# A minibinder for the sheet of a HicA family toxin

The surface covered by this binder lies mostly on the β-strands of its target, a HicA family addiction module toxin from the Patescibacteria group. Histidines and arginines are interspersed there with aromatic and aliphatic side chains, and a helix adds a lysine and a glutamine.

Target sequence: MTRGKSNWTFKDVEKFLRANGFAIHHVRGSHHYFRGFILGQLRMTHVQYHGADSIHPKTLGSIIKQSGIPEEKWLQ

Starting minibinder, 91 residues: MEKVVEIIADLKVDADKFEEELKKMGEVKGADKEDDAYFFGVEYENLYIYIMVYKGKDVYILVWSKNKPISELIKTIEKVIKLAKKVEINQ

The two are predicted to dock like this:
């Protein structure tokens, strides 16, 4: 069974991004910009902090797409 | 040697029109829309450009190159700013 896009918090996303070699590059207001490299190419993805609330699935989809980490890896 | 230049431009832009202008400049690889911001990933002459338009606030621009001289990144930022000014919103 794969994990869906529901019930991801900011901390869940941060943990996953860090596990995949991303690190905080810049914080601007509530927006946290993570920087990493996928196959030698710089990738930036931003995550907006709103406390412990779950991230909307559409927003998580955007984070996944921006990260360049394959969706199946996120949802394993 | 890789190089990065990033700025925040105090410009309020129409993000949909900005996307149209960016497509004329380079290959838009990702355009994602969120409630308070628009993201654009743009490839231009072997540079990577990350743009975030904050609705009603400003524009964040990052230019990255694996091996181009810093002058090329600065010229690219100037081009992006010129495009942003064409679609500026006065509110």

All structures and outcomes here come from a prediction model, and real binding may differ. Each mutant was built from, and compared with, the working design, meaning the best design up to that point. Mutations always refer to the binder.

## I8L, F39I and D58H

The mutant combining I8L, F39I and D58H, on strands 1, 3 and 5, had lower predicted affinity than the start. Neither design could be placed reliably on the target, so no contact explained the cost of reshaping an aliphatic side chain while removing a ring and a negative charge.

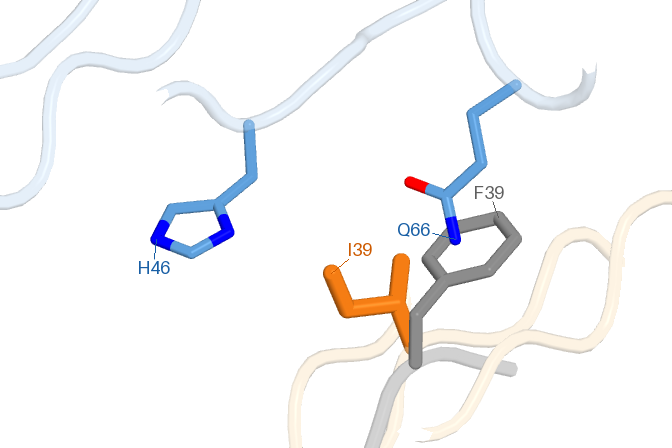
F39I near target H46 and Q66, with the old side chain in gray, the new one in orange and target residues in blue. In every panel, a dashed line is a polar contact in that particular model; the description keeps to bonds found in a majority of the models.

## D32T, E34D and Y50F

With D32T and E34D on strand 2 and Y50F on strand 4, predicted affinity was about the same. The mutations removed an acid, shortened another and deleted a hydroxyl, but the binder's placement remained uncertain. The start was retained.

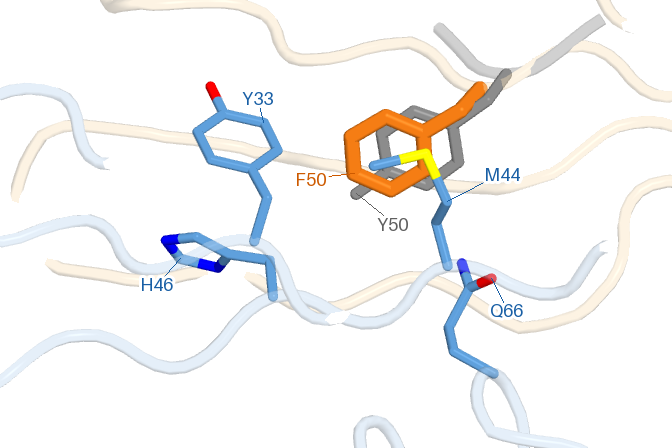
Y50F with target Y33, M44, H46 and Q66.

## E6G, F39N and M52Q

E6G, F39N and M52Q, on strands 1, 3 and 4, lowered predicted affinity. There was no dependable complex to interpret. In general, glycine is a poor strand former, and amides bury less readily than the hydrophobic groups they replaced here.

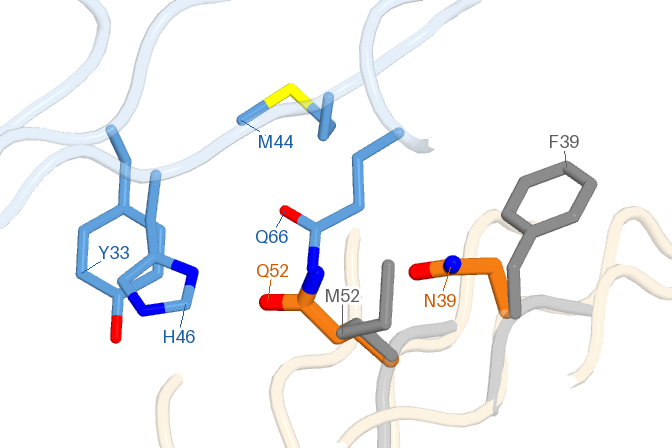
M52Q and F39N near target Y33, M44, H46 and Q66, with the old binder laid onto the new pose.

## D58S

Predicted affinity was lower with D58S, on strand 5. As a single mutation, it suggested that the aspartate was useful, although the uncertain docking could not show why.

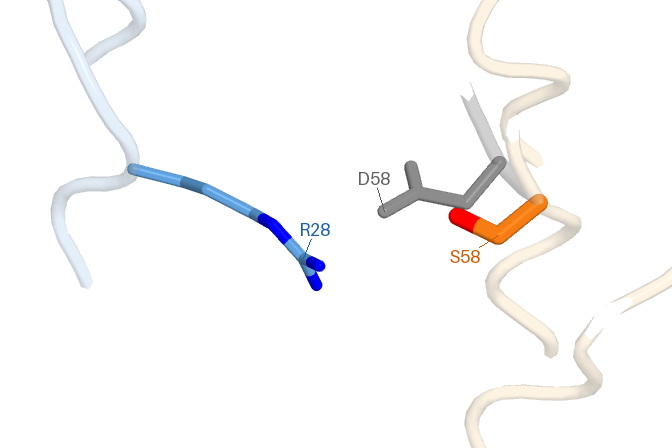
D58S beside target R28.

## V4E, G30F and M52I

V4E, G30F and M52I, on strands 1, 2 and 4, gave higher predicted affinity, and this mutant became the working design. The binder now had a well-defined position. Its E4 formed a salt bridge with target R35, F30 lay against K65 and Q66 of the target helix, and I52 rested on target Y33. Each pairing made chemical sense, with an acid meeting a base and nonpolar groups covering side-chain carbons, but their separate contributions were unresolved.

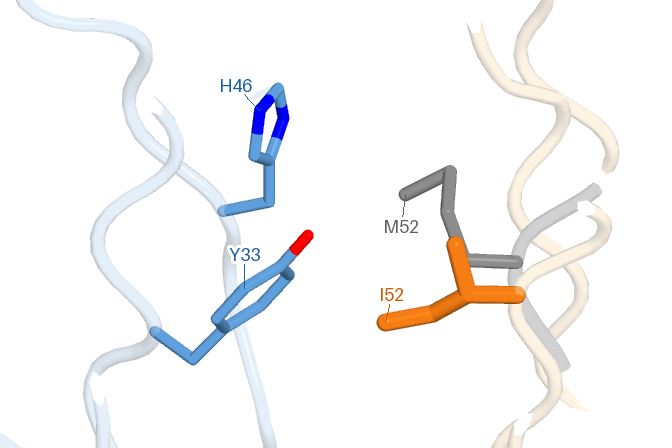
M52I with target Y33 and H46.

## Y48M, D58H and W64M

Combining Y48M on strand 4 with D58H and W64M on strand 5 made predicted affinity far lower. In the working design, Y48 lay against target R43, D58 formed a salt bridge with target R28, and W64 covered target F37, Q41 and L42. The mutant had no reliable placement. A largely neutral histidine cannot replace an acid opposite arginine, though either lost ring may also have mattered.

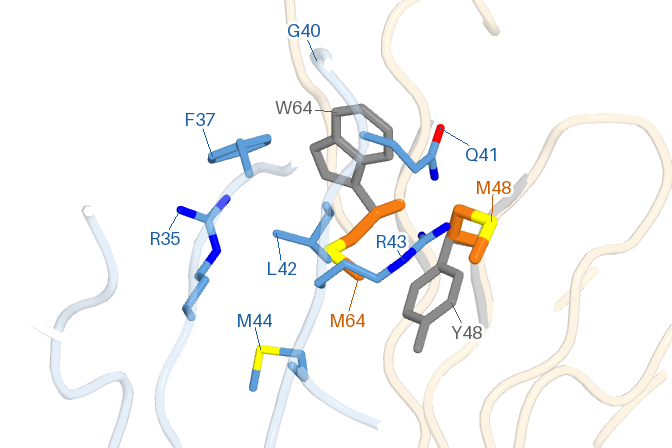
W64M and Y48M near target F37, Q41, L42 and R43, with the mutant laid onto the earlier design's pose.

## E2V, I52S and W64M

E2V, I52S and W64M left predicted affinity essentially unchanged and were not kept. In a binder loop, E2 had only grazed target F37, whereas V2 contacted target R35, F37 and L42. M64 left the tryptophan's patch for target R35 and M44, and S52 replaced packing against target Y33 with a hydrogen bond. Target H25 also switched partners, from binder E6 to E4. The valine may have compensated by covering surface that the tryptophan had vacated.

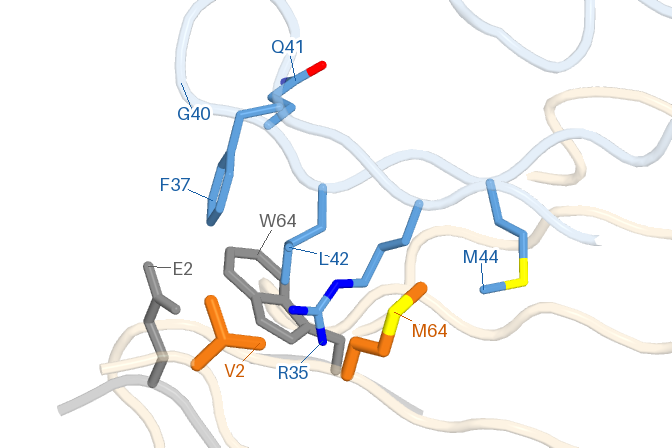
W64M and E2V with target R35, F37, L42 and M44.

## F30M

The strand 2 mutation F30M lowered predicted affinity. Phenylalanine had reached both K65 and Q66 on the target helix, while methionine met only Q66. Binder D32 gained a hydrogen bond to target S62, and D36 lost one to target H31. A flat, rigid ring probably suited the helix surface better than a flexible chain.

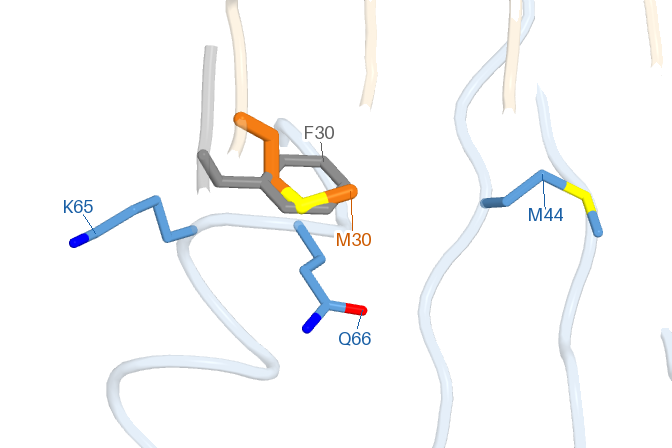
F30M beside target M44, K65 and Q66.

## Y60F

Y60F, on strand 5, made little difference to predicted affinity. Either ring rested against target H26, which suggested that the hydroxyl was dispensable. The working design kept tyrosine.

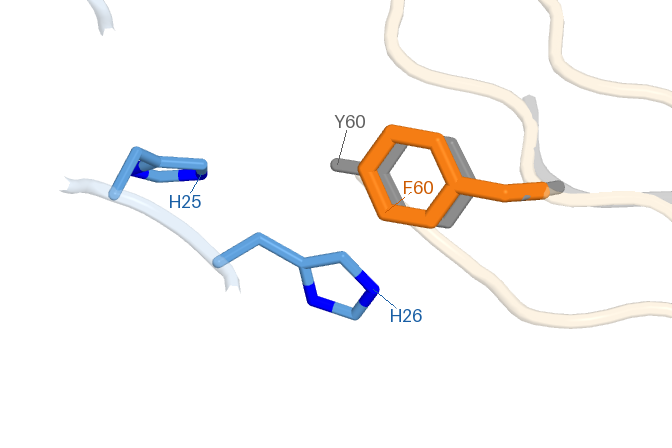
Y60F with target H25 and H26.

## E2G, E4G and E6R

Lower predicted affinity followed the N-terminal mutations E2G, E4G and E6R. They removed the strand 1 acids that had formed a salt bridge with target R35 (E4) and a hydrogen bond with target H25 (E6), and the docking became uncertain. Lost charge complementarity was a plausible cause, as was the flexibility of the glycines.

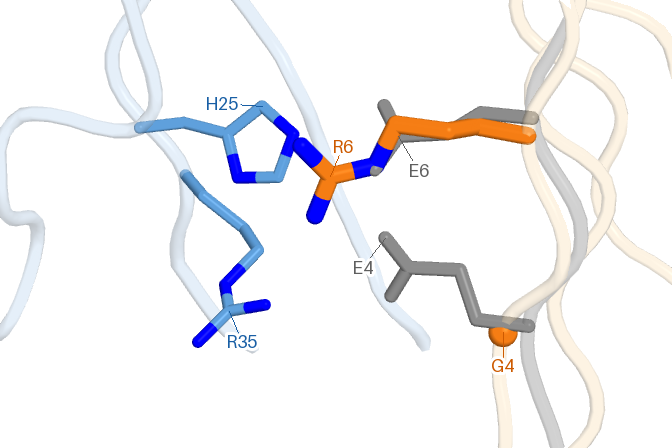
E4G and E6R near target H25 and R35.

## Y48N

With Y48N alone, predicted affinity was far lower. The tyrosine on strand 4 had lain against target R43, and the mutant could not be positioned with confidence. Asparagine offers little nonpolar surface and is poorly suited to strands, and either property could have contributed.

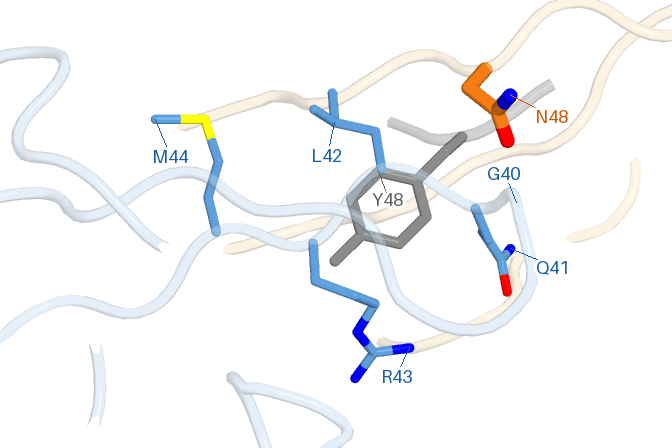
Y48N beside target Q41, L42, R43 and M44.

## F30S, D36L and F39I

The mutant carrying F30S, D36L and F39I had lower predicted affinity. Previously, F30 had covered target K65 and Q66, loop residue D36 had hydrogen-bonded to target H31, and F39 had sat against target Y33 and H46. No dependable complex remained. Losing the ring at position 30 echoed F30M, but the cost could not be assigned to any one mutation.

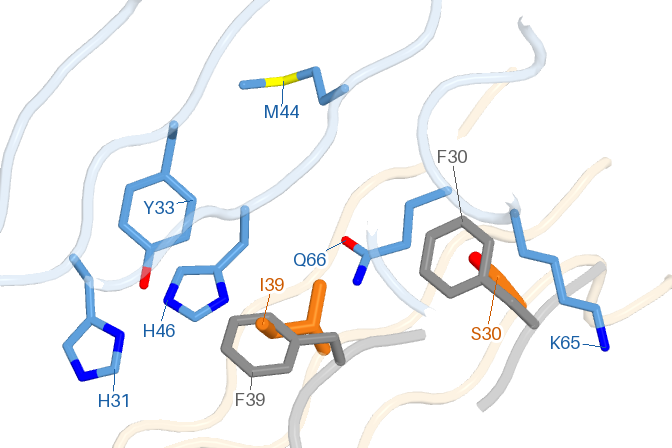
F39I and F30S with target Y33, H46, K65 and Q66.

## F39L, Y48E and W64V

Predicted affinity was far lower with F39L, Y48E and W64V. These removed the rings facing target Y33 and H46 from strand 3, target R43 from strand 4, and the patch around target F37 from strand 5. The binder's position became uncertain, perhaps because so much packing surface disappeared at once.

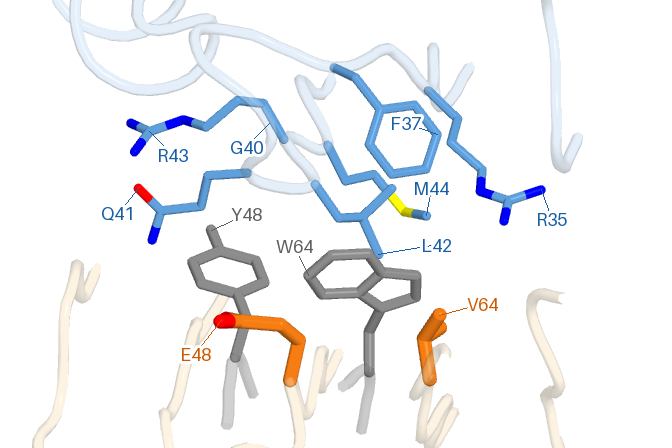
W64V and Y48E near target F37, Q41, L42 and R43.

## F30G, Y48V and Y50F

Predicted affinity was higher with F30G, Y48V and Y50F, and all were carried forward. On strand 4, Y50 had touched target M44, whereas F50 spread across target L42, R43 and M44. V48 met target Q41 in place of R43. G30 gave up side-chain packing but made a backbone hydrogen bond to target Q66.

Contacts shifted elsewhere too. Binder D32 and E34 gained contacts with target H46, while E43 lost its salt bridge to target R43 and Y54 its hydrogen bond to target Y33. Smaller, less polar side chains on strand 4 may have let the binder settle differently against the sheet.

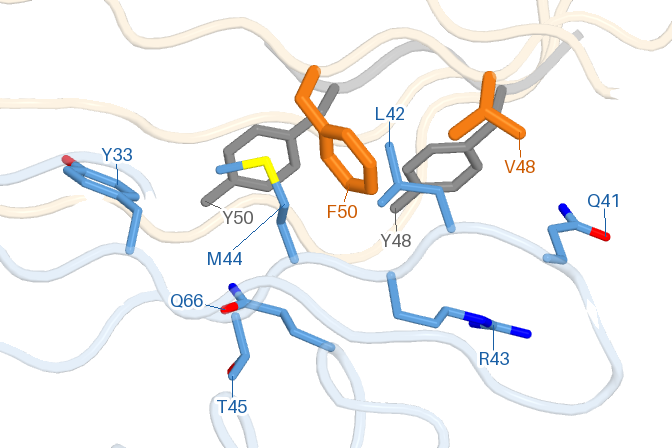
Y50F and Y48V with target Q41, L42, R43 and M44.

## D32T

D32T, on strand 2, left predicted affinity about level and was not adopted. Aspartate had both touched and hydrogen-bonded to target H46. Threonine kept the packing and hydrogen-bonded to target Q66, so a small polar group appeared sufficient without a charge.

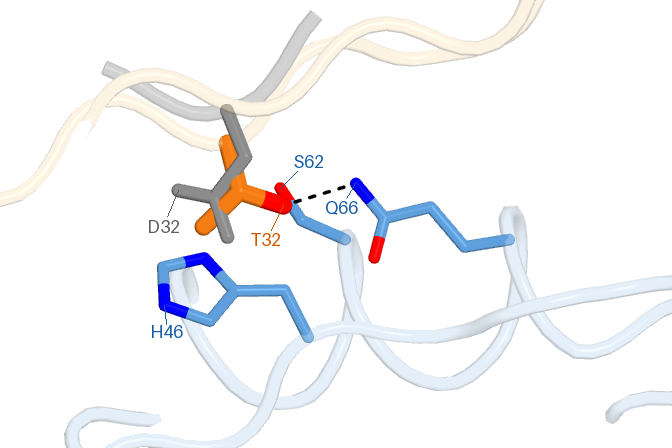
D32T beside target H46, S62 and Q66.

## G30F

G30F gave far higher predicted affinity and entered the working design. The ring packed against target Q66 in place of glycine's backbone hydrogen bond, and binder E43 gained a hydrogen bond to target Q41. This single mutation isolated the value of phenylalanine. It also implied that Y48V and Y50F, as a pair, had helped despite the accompanying F30G: a favorable combination can conceal an unfavorable member.

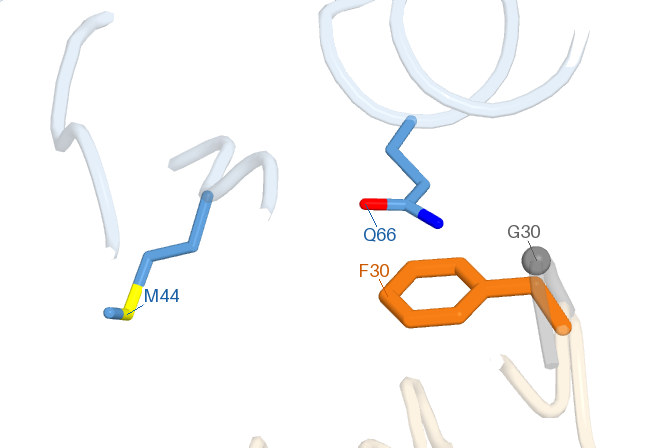
G30F with target M44 and Q66.

## W64E

The W64E mutant had far lower predicted affinity. Tryptophan on strand 5 had covered target F37, Q41 and L42, and with glutamate the binder lacked a reliable placement. Although acids paired with target arginines elsewhere, this largely nonpolar patch probably offered little to offset stripping water from a charge.

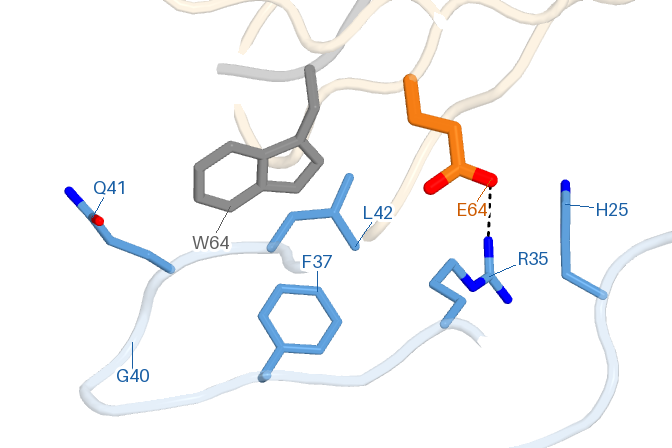
W64E near target R35, F37, Q41 and L42.

## D32E, E34R and F50V

Together, D32E, E34R and F50V made predicted affinity far lower. On strand 2, E32 hydrogen-bonded to target S62 instead of H46 and Q66, while R34 engaged target H46 but lost the contact with target H31. On strand 4, V50 reached target M44 but no longer L42 or R43. Reduced packing, the longer acid and the charge reversal were all possible causes.

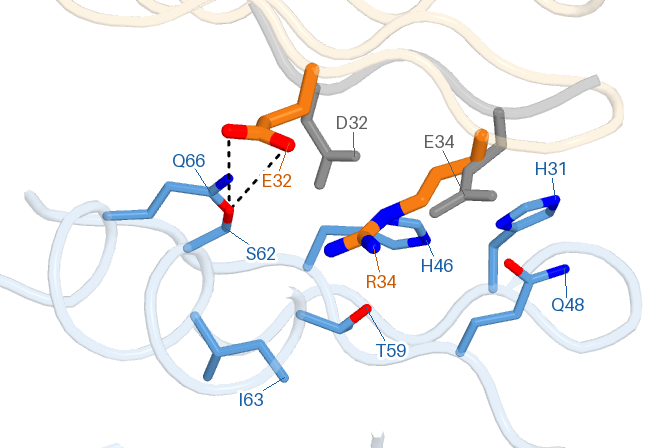
E34R and D32E with target H31, H46, S62 and Q66.

## A37V, N46D and V48A

Predicted affinity barely moved with A37V, N46D and V48A, and the working design stood. On strand 3, V37 touched target H31 as alanine had, and loop position 46 made no persistent contact in either form. A48 lost the contact with target Q41, amid gains and losses elsewhere. Direct packing by position 48 therefore seemed dispensable in this background, and the earlier cost of asparagine may have reflected polarity or backbone preference more than size.

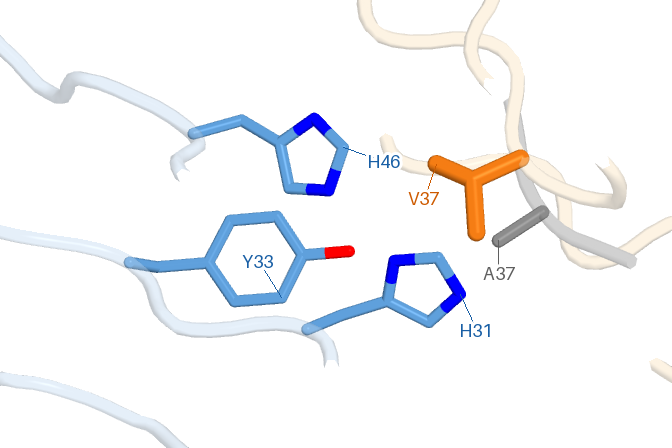
A37V beside target H31, Y33 and H46.

## V4E, G30F, Y48V, Y50F and M52I

The best design overall carried V4E, G30F, Y48V, Y50F and M52I. It had a confidently modelled interface and far higher predicted affinity than the start.

Final sequence: MEKEVEIIADLKVDADKFEEELKKMGEVKFADKEDDAYFFGVEYENLVIFIIVYKGKDVYILVWSKNKPISELIKTIEKVIKLAKKVEINQ

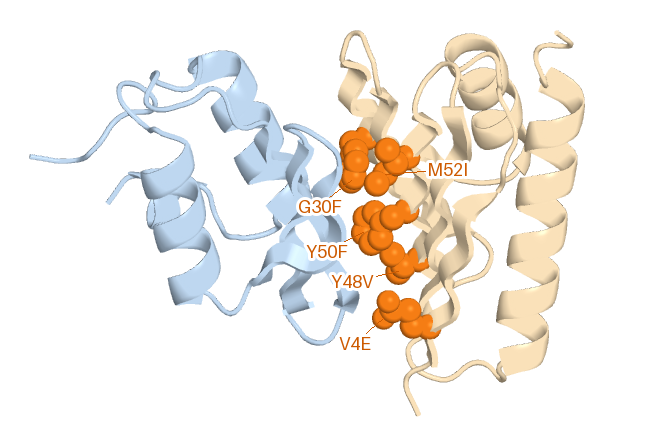
The whole final complex, with the target in pale blue, the binder in pale orange and side chains that differ from the start as orange spheres.

## What this target wants from a binder

The predictions favored a binder sheet bearing aromatic side chains: F30 against target Q66, F39 across target Y33 and M44 to H46, F50 along target L42 to M44, and W64 over target F37, Q41 and L42. Single mutations supported F30 and W64, although methionine at 64 was tolerated alongside E2V and I52S. The case for F39 and F50 rested on contacts and combined mutations. With F50 present, a small nonpolar residue suited position 48. Either tyrosine or phenylalanine served at 60 against target H26, and I52 covered target H26 and Y33 without appearing indispensable.

Around this packing, the predictions favored acids at 4 and 58, opposite target R35 and R28, and polar partners for the target histidines: E6 for H25, and D32, E34 and D36 around H31 and H46. Threonine also served at 32.

The clearest choices to avoid, on predicted affinity, were glutamate at 64, asparagine at 48, glycine or methionine at 30, and serine at 58. Combinations that stripped away several rings or the N-terminal acids were also disfavored.